# Editing a nanobody against a Caldilineaceae monooxygenase

The target is an antibiotic biosynthesis monooxygenase from a Caldilineaceae bacterium.

Target sequence: MIIIGGDMKIKVEHRADAIAAFVAMQQASQAEEGCITYVFSADLEAEDTIHLFEIWEDTETLAAHGQTAHMAAFREKMANYRISANIGRYSAEPAS

Starting nanobody, numbered sequentially along the chain: QVQLVESGGGLVQPGGSLRLSCAASGFTGSFNAMGWYRQAPGKQRELVARFKTGGIIFYADSVKGRFTISGDNAKNTVYLQMNSLKPEDTAVYYCNAIELEFFPGLRIYLYWGQGTQVTVSS

Co-folded model of the target and the binder:
């Protein structure tokens, strides 16, 4: 399994539009074959910070996620809203 | 111990229908996802359908419009209604469940049934 975790800083003046883009990306990604979990969350204290948590079945399904039309649309929108990102990728074994 | 128990497999003619059931025992929480994989002779195991929390559903392209997955989260049970069956649907069907535990830290548990044979033959 592959875990993706981290955060993004967004332009606060575009926060409402950025949230709409995050929600659309989240909903589309959750319907993908290898998506186990996909969630964006607002930071409780930092208005400009959105957290990201993903679990993917394998490297092949994560790679397919990177090639989707909704990923391409998301990248285009985030070019206008995102200041920075700090995202990690980890291999994980199931506990059982 | 968590156990997944499948039922409903069998032999059926092309165009026929079967309903698979999978129930969890020894588990008191809710699964993040339950679903069905299949493995035909000489092929890799493939995801057929998945039912996730929030009512999110996935179908493989090969079964869309013919198969319907449904769940009962209160009973930790998943069903697969298989209609318009084809010889290509012949496989061992495995129930799968995914448990996420977030507190005190993230743990991911995978559970598998022993499989049920589905044979579609004229």
């Amino acid at each position: 399994m592959i875990i993706i975790g981290g955060d993004m800083k967004i332009k606060v003046e575009h926060r409402a539009d950025a949230i709409a883009a995050f929600v659309a990306m989240q909903q589309a990604s959750q319907a993908e074959e290898g998506c186990i979990t996909y969630v964006f969350s607002a930071d409780l204290e930092a208005e400009d910070t959105i957290h990201l948590f993903e679990i993917w079945e394998d490297t092949e399904t994560l790679a397919a996620h990177g090639q989707t039309a909704h990923m391409a649309a998301f990248r285009e929108k985030m070019a206008n809203y995102r200041i920075s990102a700090n995202i990690g990728r980890y291999s994980a074994e199931p506990a059982s | 111990q968590v156990q997944l128990v499948e039922s409903g497999g069998g032999l059926v003619q092309p165009g026929g229908s079967l309903r698979l059931s999978c129930a969890a025992s020894g588990f008191t929480g809710s699964f993040n996802a339950m679903g069905w994989y299949r493995q035909a002779p000489g092929k890799q195991r493939e995801l057929v359908a998945r039912f996730k929390t929030g009512g999110i559903i996935f179908y493989a392209d090969s079964v869309k419009g013919r198969f319907t997955i449904s769940g009962d989260n209160a009973k930790n049970t998943v069903y697969l209604q298989m209609n318009s069956l084809k010889p290509e649907d012949t496989a061992v069907y495995y129930c799968n469940a995914i448990e996420l535990e977030f507190f005190p830290g993230l743990r991911i548990y995978l559970y598998w049934g022993q499989g049920t044979q589905v044979t579609v033959s004229s």

All structures and binding changes here are computed predictions, not experimental observations.

## I56A+F58W

Q: Does I56A+F58W improve predicted complementarity with the target?

A: No, predicted binding worsens. In the starting binder's CDR2, Ile56 rests against target Gln30 and Phe58 against target Glu33. Shrinking one while enlarging the other yields no reliable pose, so the cause is unclear. The starting design remains the current lead.

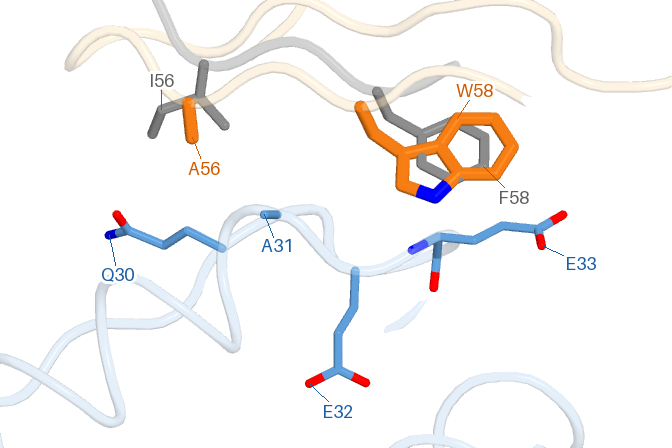
I56A+F58W near target Gln30 and Glu33, with old side chains gray, new ones orange and target residues blue. Throughout, dashed lines are the polar contacts of just the one model drawn; the text goes by what most predictions agree on, which may be fewer bonds.

## R50N+I98V

Q: Is R50N+I98V neutral for predicted binding?

A: No, it is detrimental. Binder Arg50, in CDR2, forms a salt bridge with target Glu57 and a hydrogen bond to the Glu33 backbone, while CDR3's Ile98 touches target Ile36. The new complex is uncertain, but asparagine lacks arginine's charge and reach, and valine offers less packing surface.

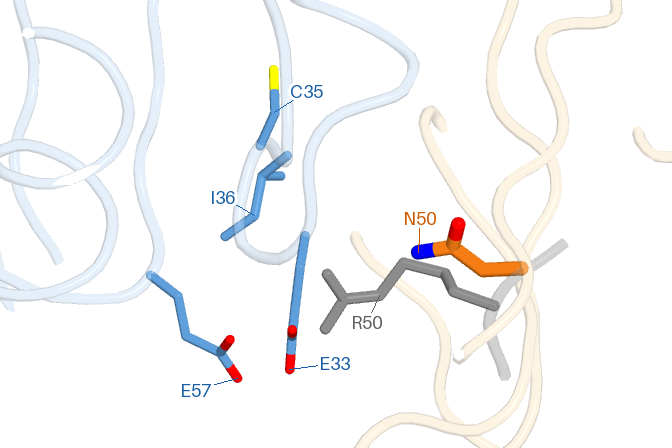
R50N near target Glu33, Ile36 and Glu57.

## F58W+I98Y

Q: What does F58W+I98Y do to predicted affinity?

A: It raises it. Binder Trp58 keeps the contact with target Glu33, and Tyr98 reaches target Met1 as well as Ile36. Binder Arg50 and Lys52 also meet Ile36, although Leu110 loses target Met1 and its backbone bond to Ser96. The larger rings plausibly bury more surface. Both edits enter the current lead.

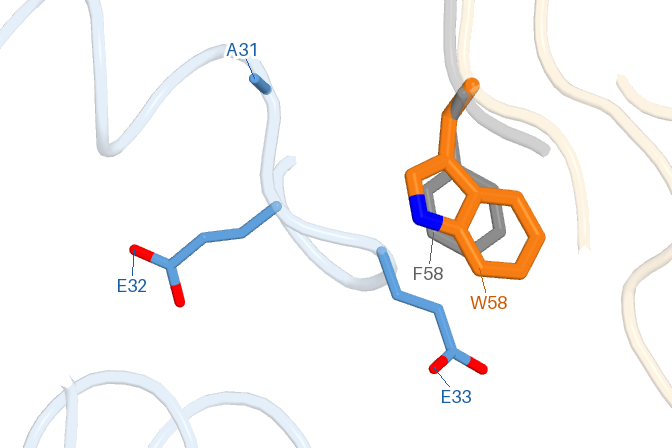
F58W near target Ala31, Glu32 and Glu33.

## Y98R+Y109W

Q: Is Y98R+Y109W a predicted improvement or a regression against the current lead?

A: A large regression. In the binder's CDR3, Tyr98 covers target Met1 and Ile36, and Tyr109 lies against target Ala95. No dependable pose emerges. A charge may suit the nonpolar Met1 and Ile36 poorly, though the edits are not tested separately.

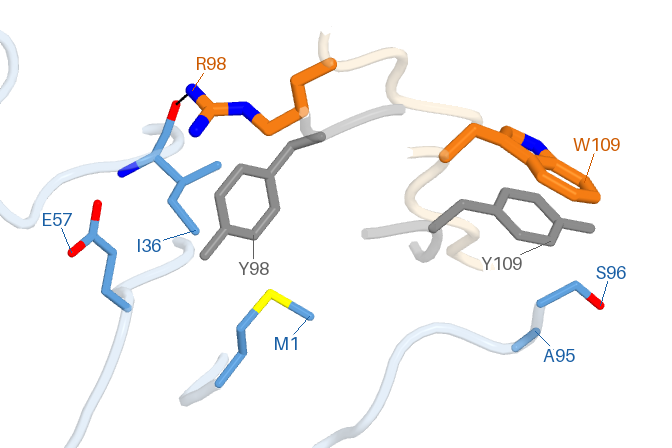
Y98R+Y109W near target Met1, Ile36, Ala95 and Ser96.

## R50N+K52I

Q: How does predicted binding shift, if at all, with R50N+K52I?

A: It shifts sharply downward, and the binder cannot be placed with confidence. The edits remove Arg50's salt bridge to target Glu57 and Lys52's hydrogen bonds to the target backbone at Gln30 and Cys35. Losing two positive charges beside an acidic surface is a plausible cause.

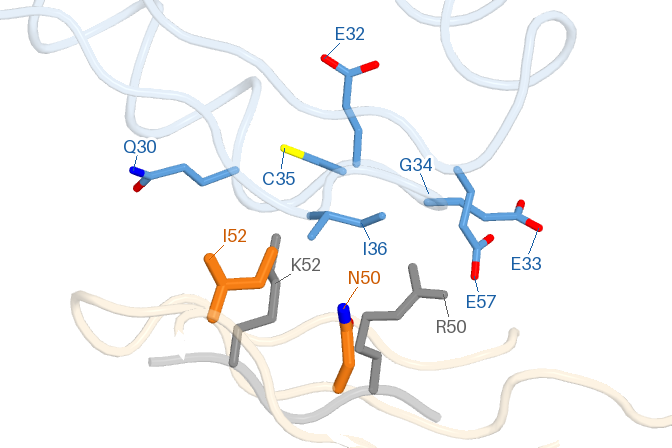
R50N+K52I near target Gln30, Glu33, Cys35 and Glu57.

## N32Q+F102W+Y109W

Q: Does N32Q+F102W+Y109W give a better modelled fit to the target?

A: Yes, predicted binding improves. In CDR1, Asn32 has no stable contact, whereas the longer Gln32 packs against target Ile36 and Thr37, hydrogen-bonding to the former's backbone and to the latter. Binder Trp102 stays on target Phe53, and Trp109 spans target Ala95 and Ser96. Binder Tyr98 gains a hydrogen bond to target Glu57, while Lys52 leaves Ile36. All three edits join the current lead and share the credit.

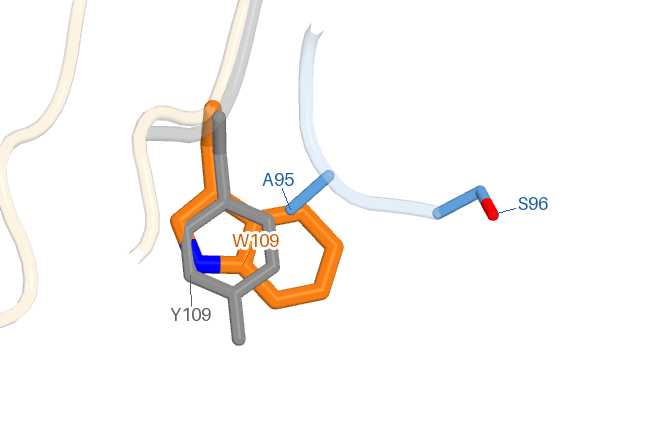
Y109W near target Ala95 and Ser96.

## I56N+I108F

Q: Is I56N+I108F a neutral change in predicted binding?

A: No, it is strongly detrimental, with no trustworthy pose. Binder Ile56 touches target Gln30. CDR3's Ile108 nestles among target Met1, Ile3 and Ile55 and pairs backbones with Ala95. A phenyl ring may crowd that nonpolar site, although the polar Asn56 could also contribute.

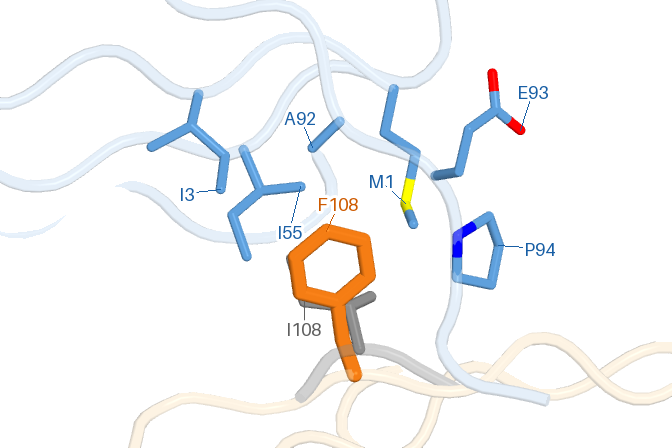
I108F near target Met1, Ile3 and Ile55.

## K52L+T53S

Q: What happens to predicted affinity with K52L+T53S?

A: It rises. Binder Leu52 trades lysine's backbone hydrogen bonds for packing against target Gln30 and Ile36, while position 53 stays out of steady contact. Binder Ile56 adds target Ala31, and Trp58 adds target Glu32. Nonpolar packing apparently can stand in for those bonds. The current lead takes both edits.

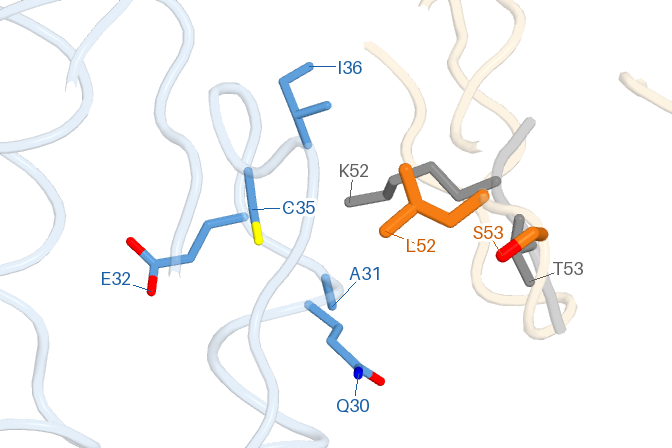
K52L+T53S near target Gln30, Cys35 and Ile36.

## E99Y+L110Q

Q: In predicted binding, is E99Y+L110Q a step up or down from the current lead?

A: Neither; it performs about on par. In CDR3, neither Glu99 nor Tyr99 holds a contact, and Gln110 leans on target Pro94 as leucine does. Both positions seem fairly tolerant, unless their effects cancel. The current lead is unchanged.

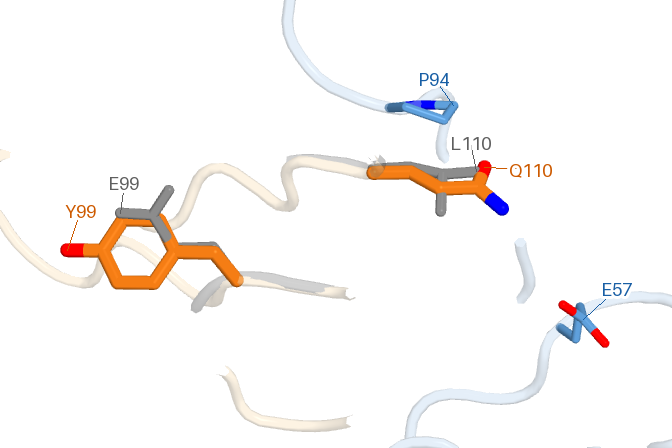
E99Y+L110Q near target Glu57 and Pro94.

## F103G+L110Q

Q: Does F103G+L110Q move predicted binding either way?

A: It moves it downward. Binder Gln110 still meets target Pro94, and position 103 has no lasting contact before or after, but binder Arg107 loses target Ala95. Since L110Q appears harmless alongside E99Y, suspicion falls on glycine, which may loosen CDR3.

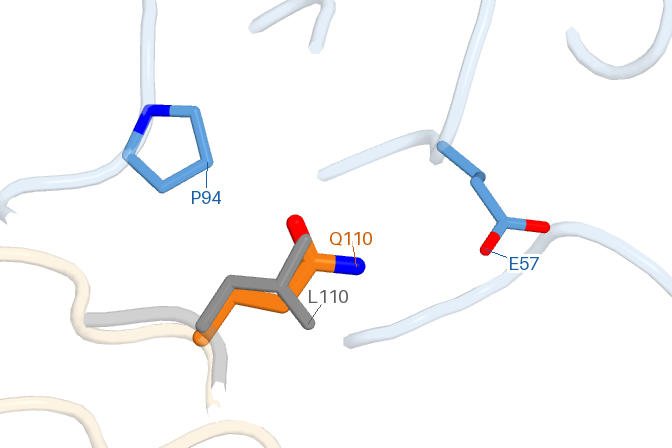
L110Q near target Glu57 and Pro94.

## Y98I+L110Q

Q: Does Y98I+L110Q improve complementarity in the computed complex?

A: No, predicted binding worsens. Binder Gln110 keeps target Pro94, and Ile98 keeps target Met1 and Ile36 but cannot hydrogen-bond to Glu57. Binder Gln32, Arg50 and Leu52 also lose contacts with target Thr37, the Glu33 backbone and Gln30, respectively. Tyrosine's ring and hydroxyl probably help seat the neighboring loops.

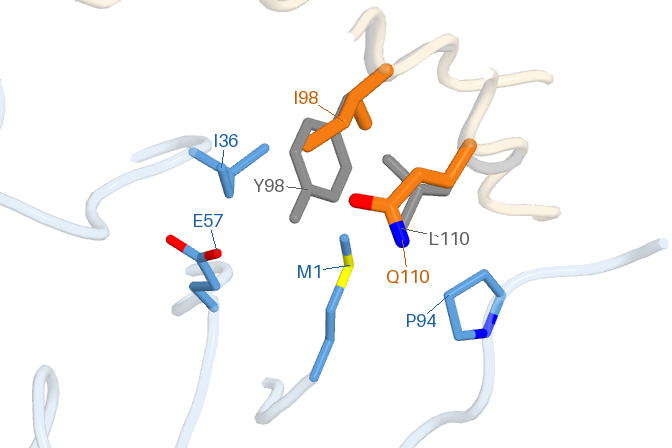
Y98I+L110Q near target Met1, Ile36, Glu57 and Pro94.

## R50I+L106W

Q: Is R50I+L106W expected to leave binding as it is?

A: No, it is very detrimental, and the pose becomes unreliable. Isoleucine cannot reproduce binder Arg50's bonds to target Glu33 and Glu57, and tryptophan may be too bulky where CDR3's Leu106 meets target Phe53. Arg50 looks important, though each replacement comes with a second edit.

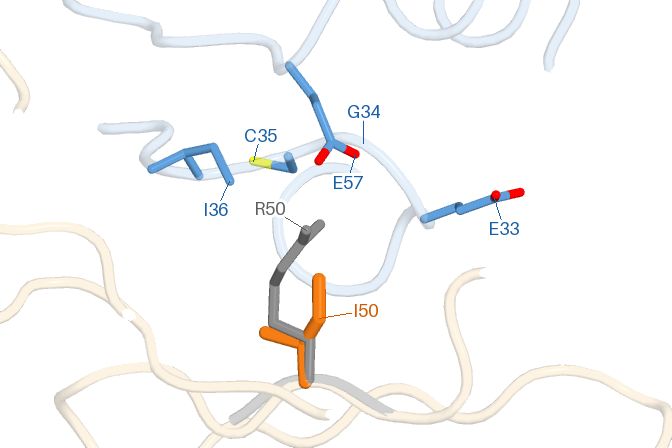
R50I laid onto the earlier design's pose, near target Glu33, Ile36 and Glu57.

## I56A+E99Y

Q: What does I56A+E99Y do to computed affinity?

A: It raises it. Binder Ala56 keeps target Gln30 but gives up Ala31, which binder Trp58 now touches. Tyr99 makes no persistent contact. The smaller residue may leave room for the tryptophan, yet I56A+F58W fares worse in the starting design, so the surrounding residues seem to matter. Both edits pass into the current lead.

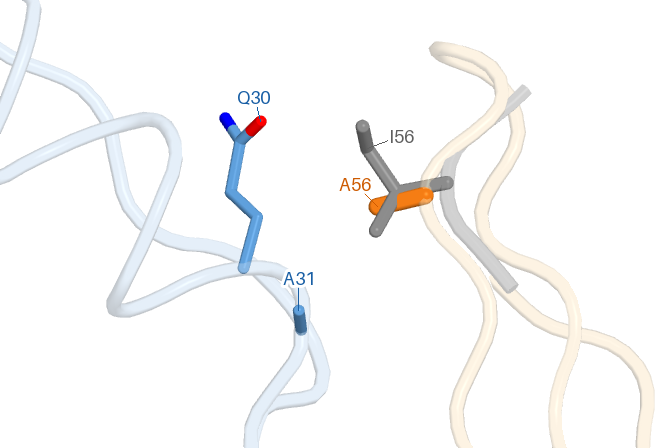
I56A near target Gln30 and Ala31.

## Q32W+R107I

Q: Is Q32W+R107I a predicted gain or loss against the current lead?

A: A large loss. Binder Trp32 keeps glutamine's contacts with target Ile36 and Thr37 and adds a hydrogen bond to Thr37, while Leu110 gains a backbone bond with target Ala95. However, Ile107 only grazes Ala95, where arginine packs, and binder Tyr98 loses target Met1. These contacts do not readily explain so large a drop.

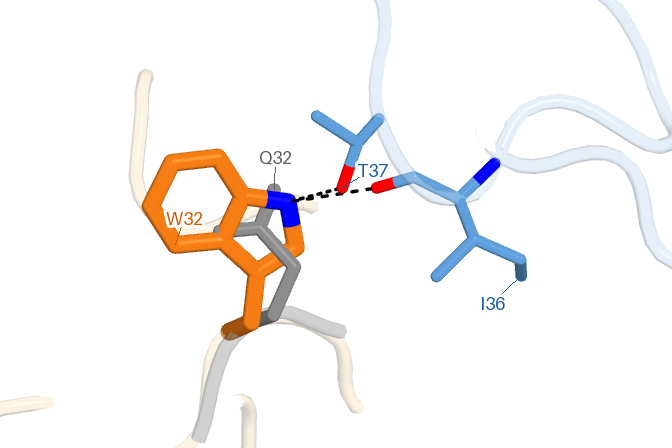
Q32W near target Ile36 and Thr37.

## Y98Q+R107L

Q: Which way, if any, does predicted binding shift with Y98Q+R107L?

A: Steeply downward, with no convincing pose. The binder gives up Tyr98's ring over target Met1 and Ile36, and Arg107's long side chain against target Ala95. Glutamine is probably poor cover for a nonpolar patch, but replacing Arg107 also features in the previous drop, so either edit could be responsible.

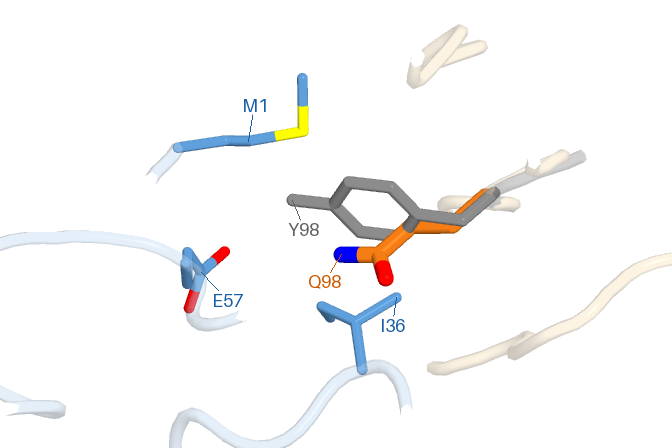
Y98Q laid onto the earlier design's pose, near target Met1, Ile36 and Glu57.

## A33Y+Y98V

Q: Does A33Y+Y98V improve the predicted fit at the interface?

A: No, predicted binding worsens. In CDR1, Tyr33 packs against target Ile36, which alanine only brushes, but binder Val98 keeps Ile36 without reaching Met1. Binder Arg50 leaves Ile36 and moves its backbone bonding from target Glu33 to Gln30 and Glu32, while framework Leu47 loses Glu33. The relocated bulk seems to disturb its neighbors.

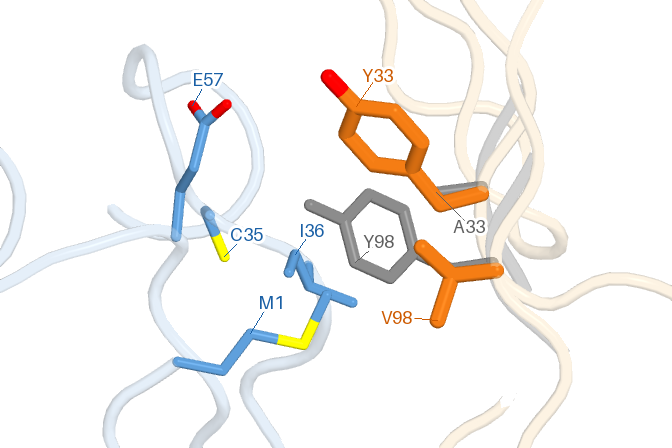
A33Y+Y98V near target Met1, Cys35, Ile36 and Glu57.

## L106I+L110W

Q: Is L106I+L110W neutral as far as predicted binding goes?

A: No, it is markedly detrimental. Binder Trp110 adds target Met1 to its Pro94 contact, but Ile106 no longer holds target Phe53. Binder Leu47 and Trp58 also lose target Glu33 and Ala31, respectively. Isoleucine's earlier branch may fit poorly, or the large tryptophan may shift the binder.

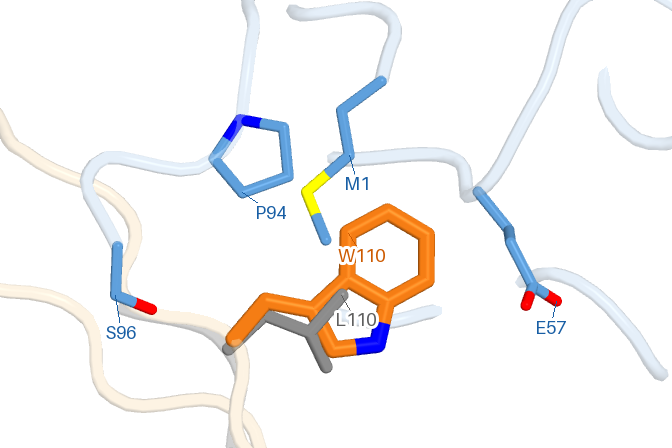
L110W near target Met1, Pro94 and Ser96.

## A56G+L100R

Q: How is A56G+L100R predicted to affect affinity?

A: It lowers it greatly. Binder Gly56 scarcely reaches target Gln30, and CDR3's Arg100 gives up leucine's packing on target Ile55, merely skimming Phe53. Binder Ala33 gains target Ile36, but Gln32 loses its hold on Ile36 and Thr37. A charge probably suits this hydrophobic surface badly, though glycine may add to the cost.

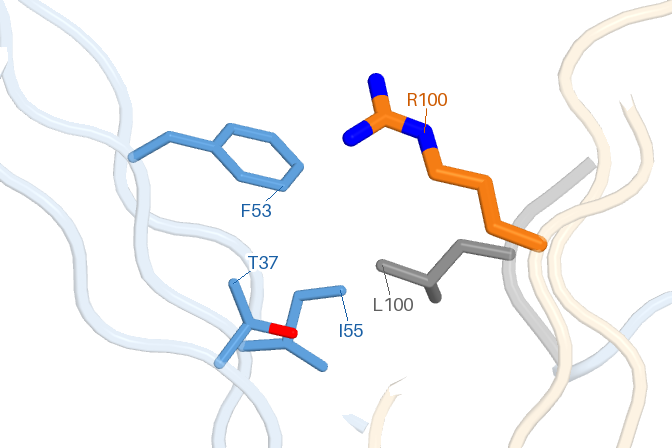
L100R near target Thr37, Phe53 and Ile55.

## The best design

The best design carries N32Q+K52L+T53S+I56A+F58W+I98Y+E99Y+F102W+Y109W. It is predicted to bind far better than the starting nanobody, with a confidently modelled interface.

Final sequence: QVQLVESGGGLVQPGGSLRLSCAASGFTGSFQAMGWYRQAPGKQRELVARFLSGGAIWYADSVKGRFTISGDNAKNTVYLQMNSLKPEDTAVYYCNAYYLEWFPGLRIWLYWGQGTQVTVSS

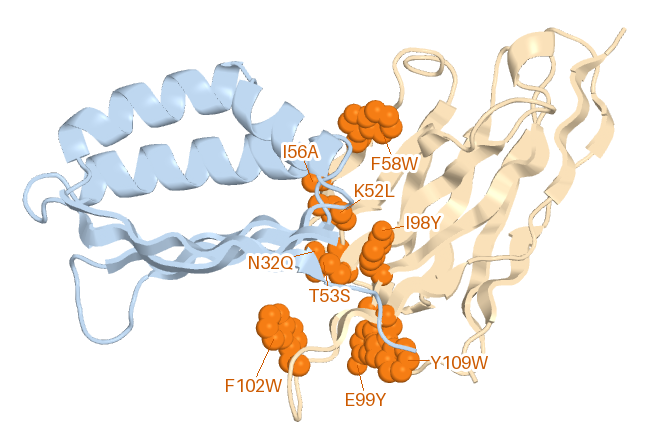
The final complex, with the target pale blue, the binder pale orange and side chains that differ from the start as orange spheres.

## What this target wants from a binder

The predictions favor well-fitted nonpolar side chains from CDR3: Tyr98 over target Met1 and Ile36, Leu100 on Ile55, Trp102 and Leu106 on Phe53, and Ile108 among Met1, Ile3 and Ile55. Binder Arg107, Trp109 and Leu110 line the target's tail from Pro94 to Ser96, where Ile108 adds a backbone hydrogen bond.

They also favor a polar anchor, with binder Arg50 and framework Tyr37 bonding to target Glu57. Nearby, binder Gln32 bonds to the target's Ile36 backbone, while Leu52, a small Ala56 and a broad Trp58 pack along target Gln30 to Glu33.

They argue against replacing binder Arg50 or Arg107, putting a charged or smaller residue at 98, charge at 100, glycine at 103, or reshaping Leu106 and Ile108. Every design changes several residues, so these preferences are inferences from combinations.